Client: What is the starting design, and how does it sit on its target?

The target is a fungal acyl-CoA thioesterase-like N-terminal HotDog domain-containing protein from Agaricales: MAPFGTAINVKPVPFNSQLLPLPKDLSEEDTALYTGMVDPEWTIGSVANGGYVLALILEACIQFQSTKSHVDPLHVTAHFLRTTLTSSFTVCVRTVKTSPGFTNLSAELIQDGVVKITTHLIFGIIGRHPKDKVNLTLNPPSTYARRVPLYAHPSKAITKPMDRRWTFRPHVTWTDEPNIHTKNQPNGENRTSSSTVGGGGLEWGAWLEFKDTNEIITNPSLCFLVDMCLNSPSLLPKSERPGLTTSWFPTMVLSVEFKNKIPPPSVKYAARTVGIYSLGRFITPPQGRHDAYVEVWTAPSGIREGEEVDGWRDDQFCLAIATQMALTLPMEVNEKKGNSKL

The starting design is a 94-residue minibinder: SERRAKIKALAAEIRPLAKELLEIYNKAIPRVLRKELTDAQKDQIDAEMEAILEEIFDLQDEIKELVKEGNGEYKEEVNAFFQEIFFQIFFNQQ

Predicted complex (target, then binder):
């Protein structure tokens, strides 16, 4: 059983300009190759989870930048072109541009000579501010600063059942945020209040925890965590989704911004637990295409651990935000794409 | 056919289990909000839900074996049934 940190290991390989397609006009020495294996315990049905695969790419890019001036990921945009299979892969990383404050990378994940995912990334230094530039932030105690949008403390939570077609089910525990869950019930008192109906969207919230006590939250894990949301078709009551029979929502594009350095574990910040908030507003053609906006936050404790301290929501901060566009497809399509050559 | 009848009987066992799981969860959530549960009660709720879910998965495995023995006959009907059941259980939809 491979916990997340083990499942994202990649290794550098010797560069070979004839091994894979390379863009012309590359900076000649600013390209590297990485290899690894997609872990079958990190899939949705037969297809690798999109956030997990993005974590594989980001890990390669972090290794690439580890010997350079800009070591922190700030942003990644990924386009998922084809499903990623549970087999070996290569990540090709190249420098697009380096400036004093930032490095832009391009990276592709390749299996059997086929590009599955293309990405663009920005690296920098989180928390460093040049003396000659504006130093503006927005944090508590400012009343304009956002606070964690989860209202029930994780110490009091009960677990939420998880579908075992999510093969990572043995590795994670999650909950529903009970205020948002109650609001989402078909007869919830505030579900259709006039101030938010049609303009507020479909919300979801959770605490999510890696079960292995040796796990910690890392930048690659944030790629997985931002993809751990309920898609908006799943949040509709049955009366609003006639004919919906599918449970597979393949991601087509995922963009992640890394907001802060991940804090060391402490009494304020759990080591392996995060808060997740998501919002979807539109479902439009084709193929049940829908949006998601996701925030991943520090957690004040592990699930069923710690004590609620007054004002705990003011102590938490956002680790990453993400946007994605996904489709709504039958699970049979997932099975075919995972096993089409068998 | 006899295989179809066996599959339908197993599916009929799943429906009340799914209903029980959902009822346990939906009764617990307001009590979480109101902070009315002891640690022992939360442990019992978690254990009950996990036990029911494990039983549903065991019955699902029996159905999958019958579908495999029939070379995929009824696979689409079985997939539609489990989509309905798991949509109810995991997304609390009625």
């Amino acid at each position: 059983m491979a916990p997340f940190g083990t499942a994202i290991n990649v290794k550098p390989v010797p560069f070979n300009s004839q091994l894979l397609p390379l863009p012309k006009d590359l900076s000649e020495e600013d390209t590297a190759l990485y290899t690894g294996m997609v872990d079958p315990e990190w899939t949705i049905g037969s297809v690798a989870n999109g956030g997990y695969v993005l974590a594989l790419i980001l890990e390669a890019c972090i290794q690439f930048q580890s010997t350079k001036s800009h070591v922190d990921p700030l942003h990644v945009t990924a386009h998922f072109l084809r499903t990623t299979l549970t087999s070996s892969f290569t990540v090709c990383v190249r420098t697009v541009k380096t400036s004093p404050g930032f490095t832009n990378l391009s990276a592709e994940l390749i299996q059997d000579g086929v590009v599955k995912i293309t990405t663009h990334l920005i690296f920098g230094i989180i928390g460093r501010h040049p003396k000659d530039k504006v130093n503006l932030t927005l944090n508590p105690p400012s009343t304009y600063a956002r606070r964690v949008p989860l209202y029930a403390h994780p110490s009091k939570a009960i677990t939420k059942p998880m579908d075992r077609r999510w093969t990572f089910r043995p590795h994670v525990t999650w909950t529903d945020e009970p205020n948002i869950h109650t609001k989402n019930q078909p007869n919830g008192e505030n579900r259709t209040s006039s101030s938010t109906v049609g303009g507020g969207g479909l919300e979801w919230g959770a605490w999510l925890e890696f079960k292995d006590t040796n796990e910690i939250i890392t930048n690659p894990s944030l790629c997985f965590l931002v993809d751990m949301c309920l898609n908006s078709p799943s949040l509709l009551p049955k009366s609003e989704r006639p004919g919906l029979t599918t449970s597979w929502f393949p991601t087509m594009v995922l963009s992640v911004e890394f907001k802060n350095k991940i804090p060391p574990p402490s009494v304020k910040y759990a080591a392996r637990t995060v808060g997740i908030y998501s919002l979807g507003r539109f479902i439009t053609p084709p193929q049940g295409r829908h949006d998601a906006y996701v925030e991943v936050w520090t957690a004040p404790s592990g699930i069923r651990e710690g004590e609620e301290v007054d004002g705990w929501r003011d102590d938490q901060f956002c680790l990453a935000i993400a946007t994605q566009m996904a489709l709504t497809l039958p699970m049979e399509v997932n099975e075919k794409k995972g096993n089409s050559k068998l | 056919s006899e295989r179809r009848a066996k599959i339908k009987a197993l599916a009929a066992e799943i429906r009340p289990l799914a209903k029980e799981l959902l009822e346990i969860y939906n009764k617990a959530i307001p009590r979480v909000l109101r902070k009315e549960l002891t640690d022992a009660q939360k442990d019992q709720i978690d254990a009950e839900m996990e036990a029911i879910l494990e039983e549903i998965f065991d019955l699902q495995d029996e159905i999958k074996e019958l579908v495999k023995e029939g070379n995929g006959e009824y696979k689409e009907e079985v997939n539609a049934f489990f989509q309905e059941i798991f949509f109810q259980i995991f997304f609390n939809q009625q």

Consultant: The structures and outcomes here are all model predictions, and experiments could disagree with them. The binder lays its three helices against a largely loop-built surface. On helix 1, Y25 and I29 rest against target I158 and H181. On helix 2, D43 and D46 pair with target R304, E50 with R169, and D61 with R164. On helix 3, F87, F90 and F91 lie against target loops and the area around S234.

Client: What does E50V/Q60D/F87V do?

Consultant: It is predicted to be deleterious. V50 cannot keep the salt bridge to target R169, and V87 only grazes target R241, where phenylalanine also covered S234 and L244. New salt bridges from D60 to target R164 and E84 to target K238 apparently do not compensate.

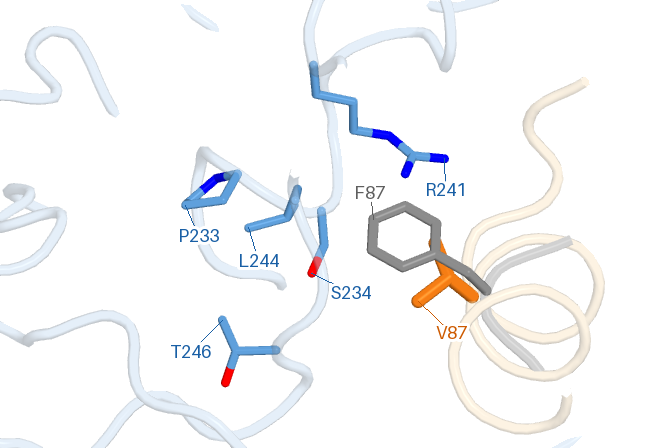
F87V near target S234, R241 and L244, with the old side chain gray, the new one orange and target residues blue. Throughout, dashed lines are the polar contacts of just the one model drawn; the description keeps to bonds found in a majority of the models.

Client: And L33F/K42H/D46T?

Consultant: The modelled interaction gets much weaker. F33 keeps leucine's partners, and H42 adds hydrogen bonds to target K156 and R304. However, T46 loses the aspartate's hydrogen bonds to target T159 and its salt bridge to R304, which is the likeliest cost.

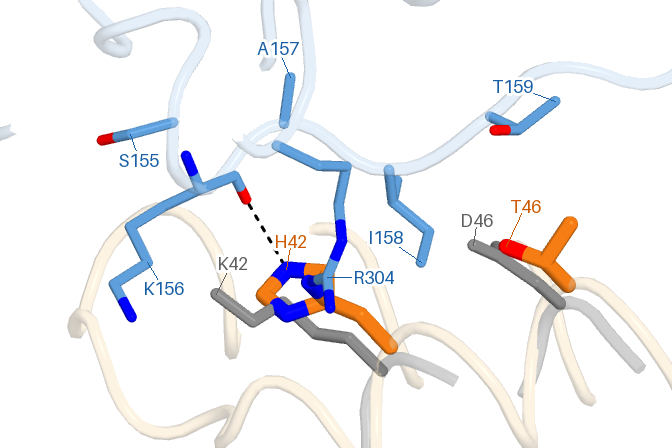
K42H and D46T beside target K156, I158, T159 and R304.

Client: How does L37P/L53F/Q60E fare?

Consultant: It is expected to be a far weaker binder, and it cannot be placed reliably on the target. L37 and L53 make only glancing contact in the parent sequence, while Q60 hydrogen-bonds to target R164. Proline might distort the binder's loop, or phenylalanine crowd the interface, but the contacts cannot tell us.

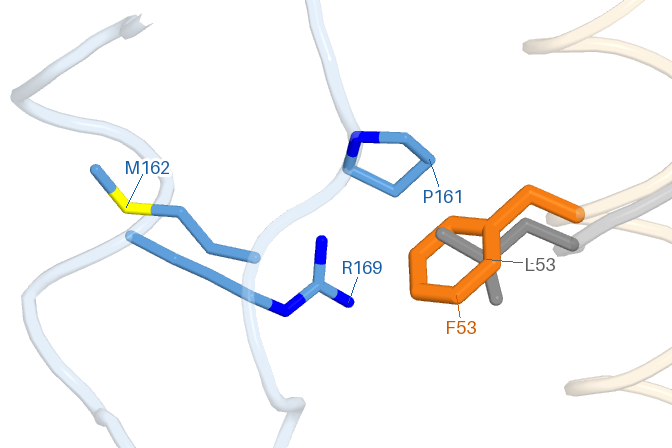
L53F near target P161, M162 and R169.

Client: What about V32F/F91L/Q93N?

Consultant: Predicted affinity falls sharply, and the binding arrangement becomes uncertain. In the parent sequence, V32 touches target I158, F91 lies against target L230 and S234, and Q93 in the tail hydrogen-bonds to the target backbone at S234 and L236. Both ends of the interface change, so no single substitution can be blamed.

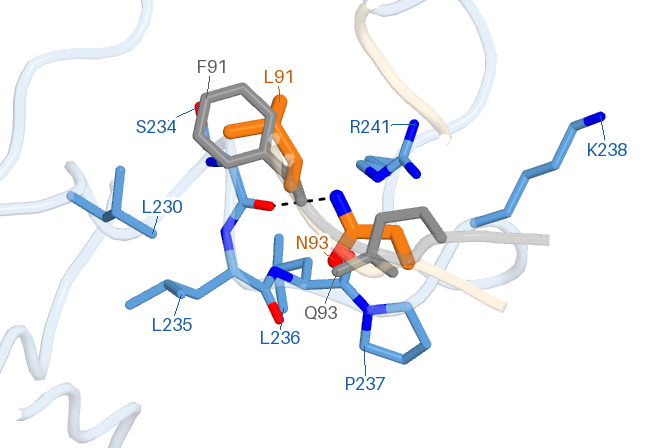
Q93N and F91L near target L230, S234 and L236.

Client: What happens with N26F/D61V/F86Y?

Consultant: This variant is predicted to be strongly deleterious, with no dependable model of the complex. N26 and F86 only brush the target to begin with. Valine cannot reproduce D61's salt bridge to target R164, and F26 brings a large hydrophobic ring near polar target H181 and Q185. Either could matter.

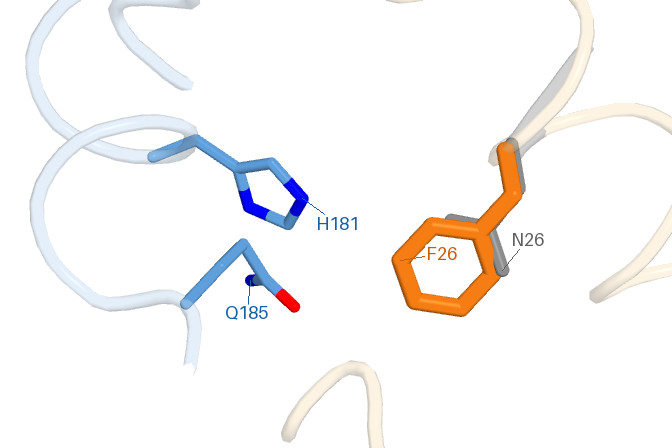
N26F beside target H181 and Q185.

Client: And F86Y/F87M/N92S?

Consultant: That is predicted to be neutral. Y86 settles against target D163 and R165, M87 retains only target L244, and S92 gives up the tail's hydrogen bond to target H181. Gains and losses may cancel. Evidently Y86 can be accommodated, and position 87 need not be aromatic.

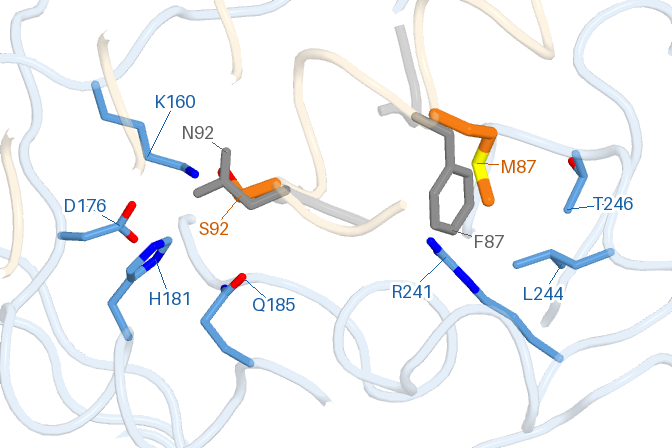
F87M and N92S with target H181, R241 and L244.

Client: What is the effect of V32F/F86N/Q93S?

Consultant: It is expected to reduce affinity greatly, leaving the binder's placement unresolved. As in the earlier V32F variant, a ring replaces the small valine next to target I158, and residue 93 is shortened. Crowding or lost backbone hydrogen bonds are both plausible, and the effect of N86 cannot be separated out.

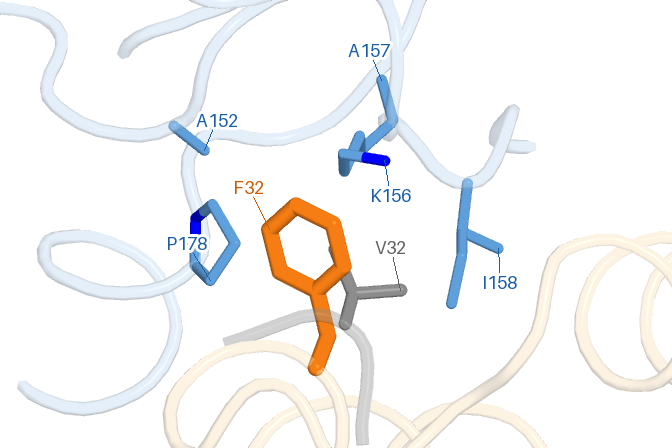
V32F near target A157, I158 and P178.

Client: How about V32Y/D39E/E50D?

Consultant: The modelled interaction gets weaker. Y32 reaches target A152, K156, A157 and P178 and hydrogen-bonds to the H153 backbone, while E39 forms a salt bridge with target R304. Yet Y32 and I29 both lose target I158, and D50 no longer holds target R169. Aspartate keeps the charge but seems too short for that pairing.

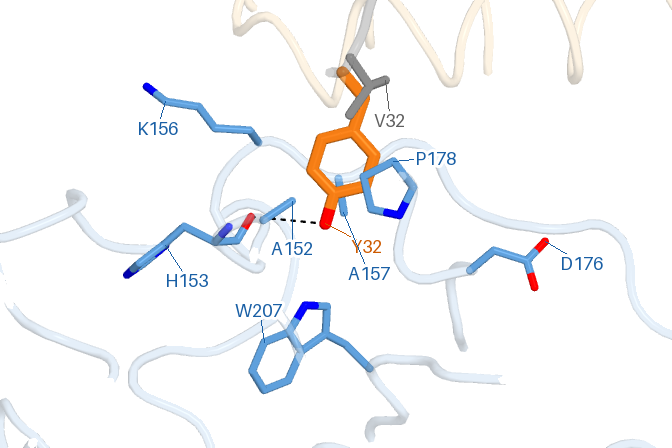
V32Y among target A152, H153, K156, A157 and P178.

Client: What does Y25F/E50S/F91L give?

Consultant: A much weaker binder is expected. Without the hydroxyl, F25 cannot hydrogen-bond to target D176, and it also loses contact with target K160 and P161. S50 lets go of target R169. L91 keeps phenylalanine's partners, so the first two substitutions are the more likely causes.

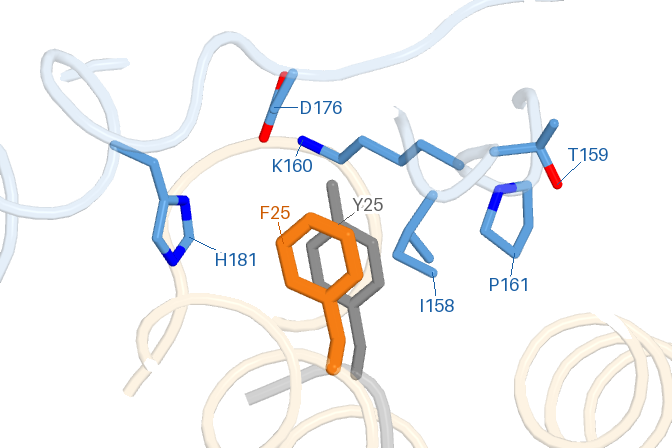
Y25F with target I158, K160, P161, D176 and H181.

Client: And Y25H/D46K/F86H?

Consultant: It is predicted to be highly deleterious, and no trustworthy bound structure emerges. K46 puts a positive charge where aspartate paired with target R304, which probably causes repulsion. H25 also shrinks a side chain that spans target I158, P161 and D176.

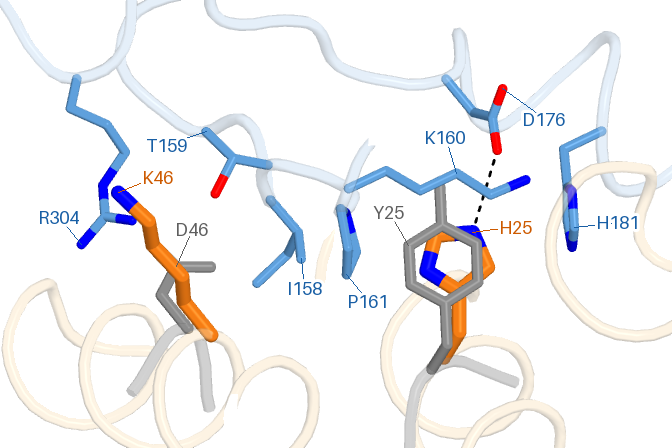
Y25H and D46K near target I158, T159, D176 and R304.

Client: What about D43S/K75A/Q83E?

Consultant: Expected affinity is about unchanged, so the starting design remains the parent sequence. S43 trades a salt bridge with target R304 for a hydrogen bond. E83 loses a hydrogen bond to the target T245 backbone but gains a salt bridge with R165. Position 75 has no lasting target contact either way.

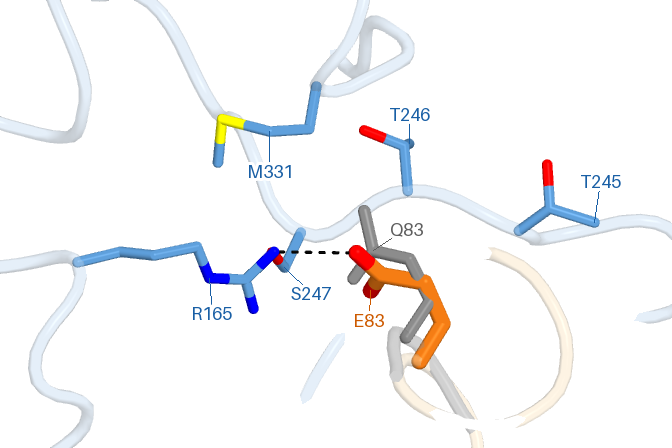
Q83E beside target R165, T245 and T246.

Client: How does D39R/Q83D/F87D turn out?

Consultant: It is expected to enhance affinity, and it becomes the parent sequence. D87 replaces a hydrophobic ring with salt bridges to target K238 and R241, a natural match for that basic patch. D83 hydrogen-bonds to target T245, and R39 to the target R304 backbone. The new charge pairing is an attractive explanation, although all three substitutions arrive together.

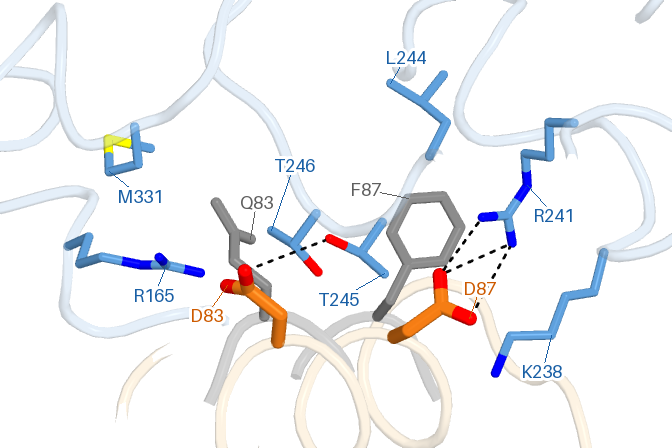
Q83D and F87D near target K238, R241 and T245.

Client: On that background, what does E50V/F86H/F90N do?

Consultant: The variant is predicted to be deleterious. V50 again forfeits target R169. N90 makes backbone hydrogen bonds with target K160 and D163, but loses the ring's contact along P161, M162 and D163. H86 gains closer contact with target D163 and R165, seemingly too little to offset this.

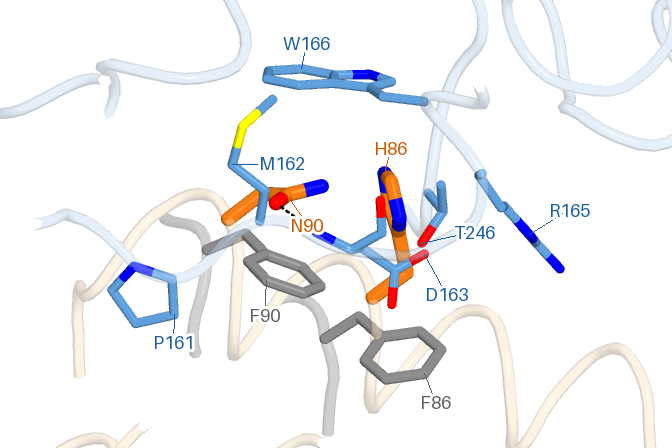
F90N and F86H along target P161, M162, D163 and R165.

Client: And D46N/D61W/F91N?

Consultant: The modelled interaction gets far weaker, and how the binder sits is unclear. The substitutions remove the negative charges facing target R304 and R164, plus the ring against target S234, R241 and T246. Asparagine can still hydrogen-bond, but it cannot supply D46's salt bridge.

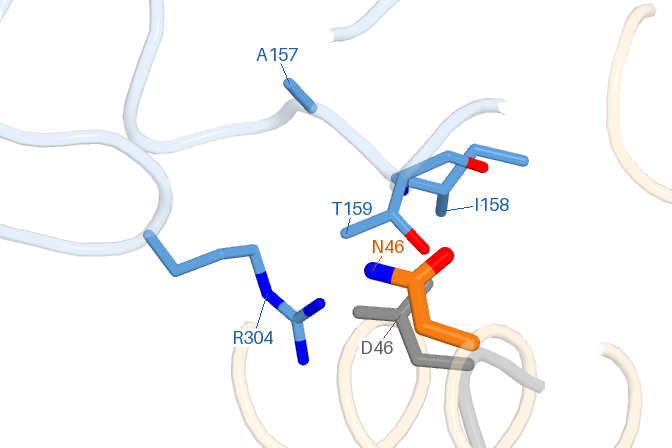
D46N near target T159 and R304, with the variant laid onto the parent sequence's pose.

Client: What happens with L21F/I29N/Q93V?

Consultant: A large drop in affinity is predicted. F21 gains contact with target P161, but Y25 loses both that residue and K160. Polar N29 keeps only target I158, giving up P178 and H181, and L33 loses target P178 too. Residue 93 makes only slight contact before and after, so I suspect the loosened helix 1 packing.

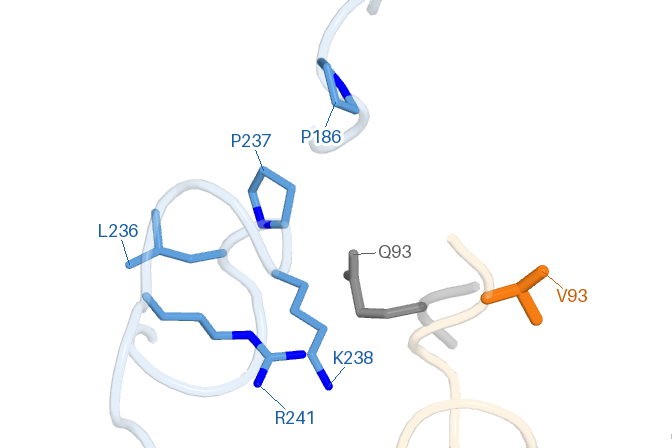
Q93V near target P186, L236, P237 and R241.

Client: How about Y25H/R39D/D87Y?

Consultant: This is expected to be a much weaker binder. H25 preserves the hydrogen bond to target D176 but none of tyrosine's packing. Y87 touches target R241 and hydrogen-bonds to the L236 backbone, but the salt bridges are gone. D39 returns to its starting backbone hydrogen bond with target R304. Together with the Y25F variant, this suggests position 25 needs both tyrosine's size and its hydroxyl.

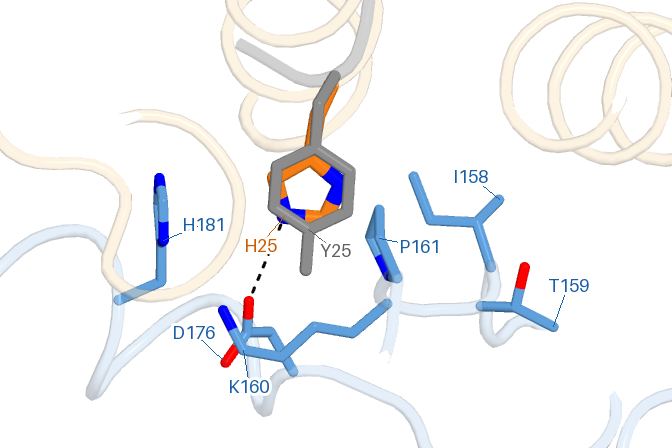
Y25H with target I158, K160, P161, D176 and H181.

Client: And K42A/M49V/F91L?

Consultant: It is predicted to be beneficial, and these substitutions are kept. A42 loses lysine's contacts with target S155 and I158, but still touches R304 without bringing a like charge near it. R39 now lies against target R304 and E305. V49 remains marginal, and L91 retains only target S234. Relief of repulsion may explain the gain, though nothing isolates it. L91 also appears in two poor variants, a warning against judging a substitution by its company.

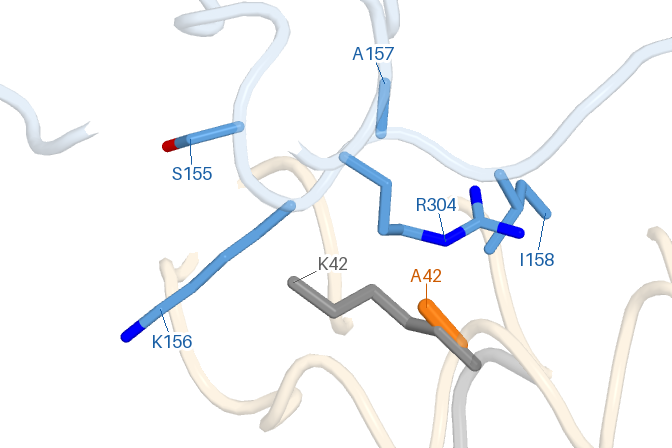
K42A near target S155, I158 and R304.

Client: Which design comes out best overall?

Consultant: The one carrying D39R/K42A/M49V/Q83D/F87D/F91L. It is expected to be a stronger binder than the starting design, and its interface is modelled with confidence.

Its sequence is: SERRAKIKALAAEIRPLAKELLEIYNKAIPRVLRKELTRAQADQIDAEVEAILEEIFDLQDEIKELVKEGNGEYKEEVNAFFDEIFDQIFLNQQ

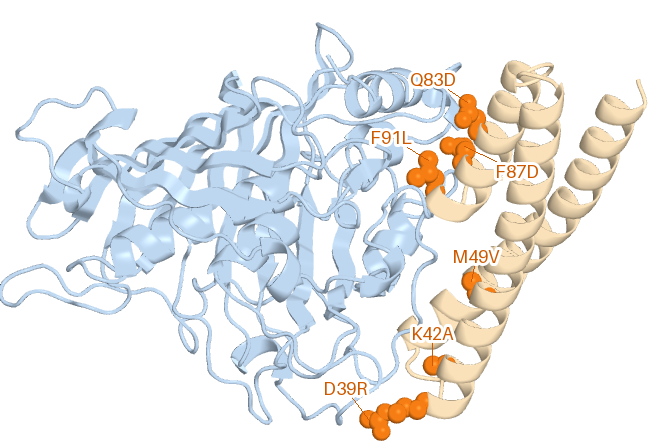
The whole final complex, with the target pale blue, the binder pale orange and side chains that differ from the start as orange spheres.

Client: So what does this target want from a binder?

Consultant: The predictions favor a hydrophobic contact patch supported by well-placed acids, although every variant changes several residues, so each preference is an inference. On helix 1, they favor Y25 to cover target I158, K160 and P161 while hydrogen-bonding to D176, with aliphatic I29 and V32 against target I158 and P178. On helix 3, F90 supplies a ring along target P161 to D163, while leucine suffices at 91.

The favored acids are D46 for target T159 and R304, the longer E50 for R169, D61 for R164 and D87 for R241. The best design also has a small, uncharged residue at 42, R39 reaching the target backbone, and D83 beside target T245 and T246. Positions 43 and 86 appear more forgiving.

The predictions argue against removing the acids at 46, 50 and 61, shortening E50, replacing Y25, making 29 or 90 polar, or putting an aromatic ring at 32. Every variant altering Q93 also fares poorly, though its role is unclear. New contacts elsewhere do not appear to make up for losing the central ones.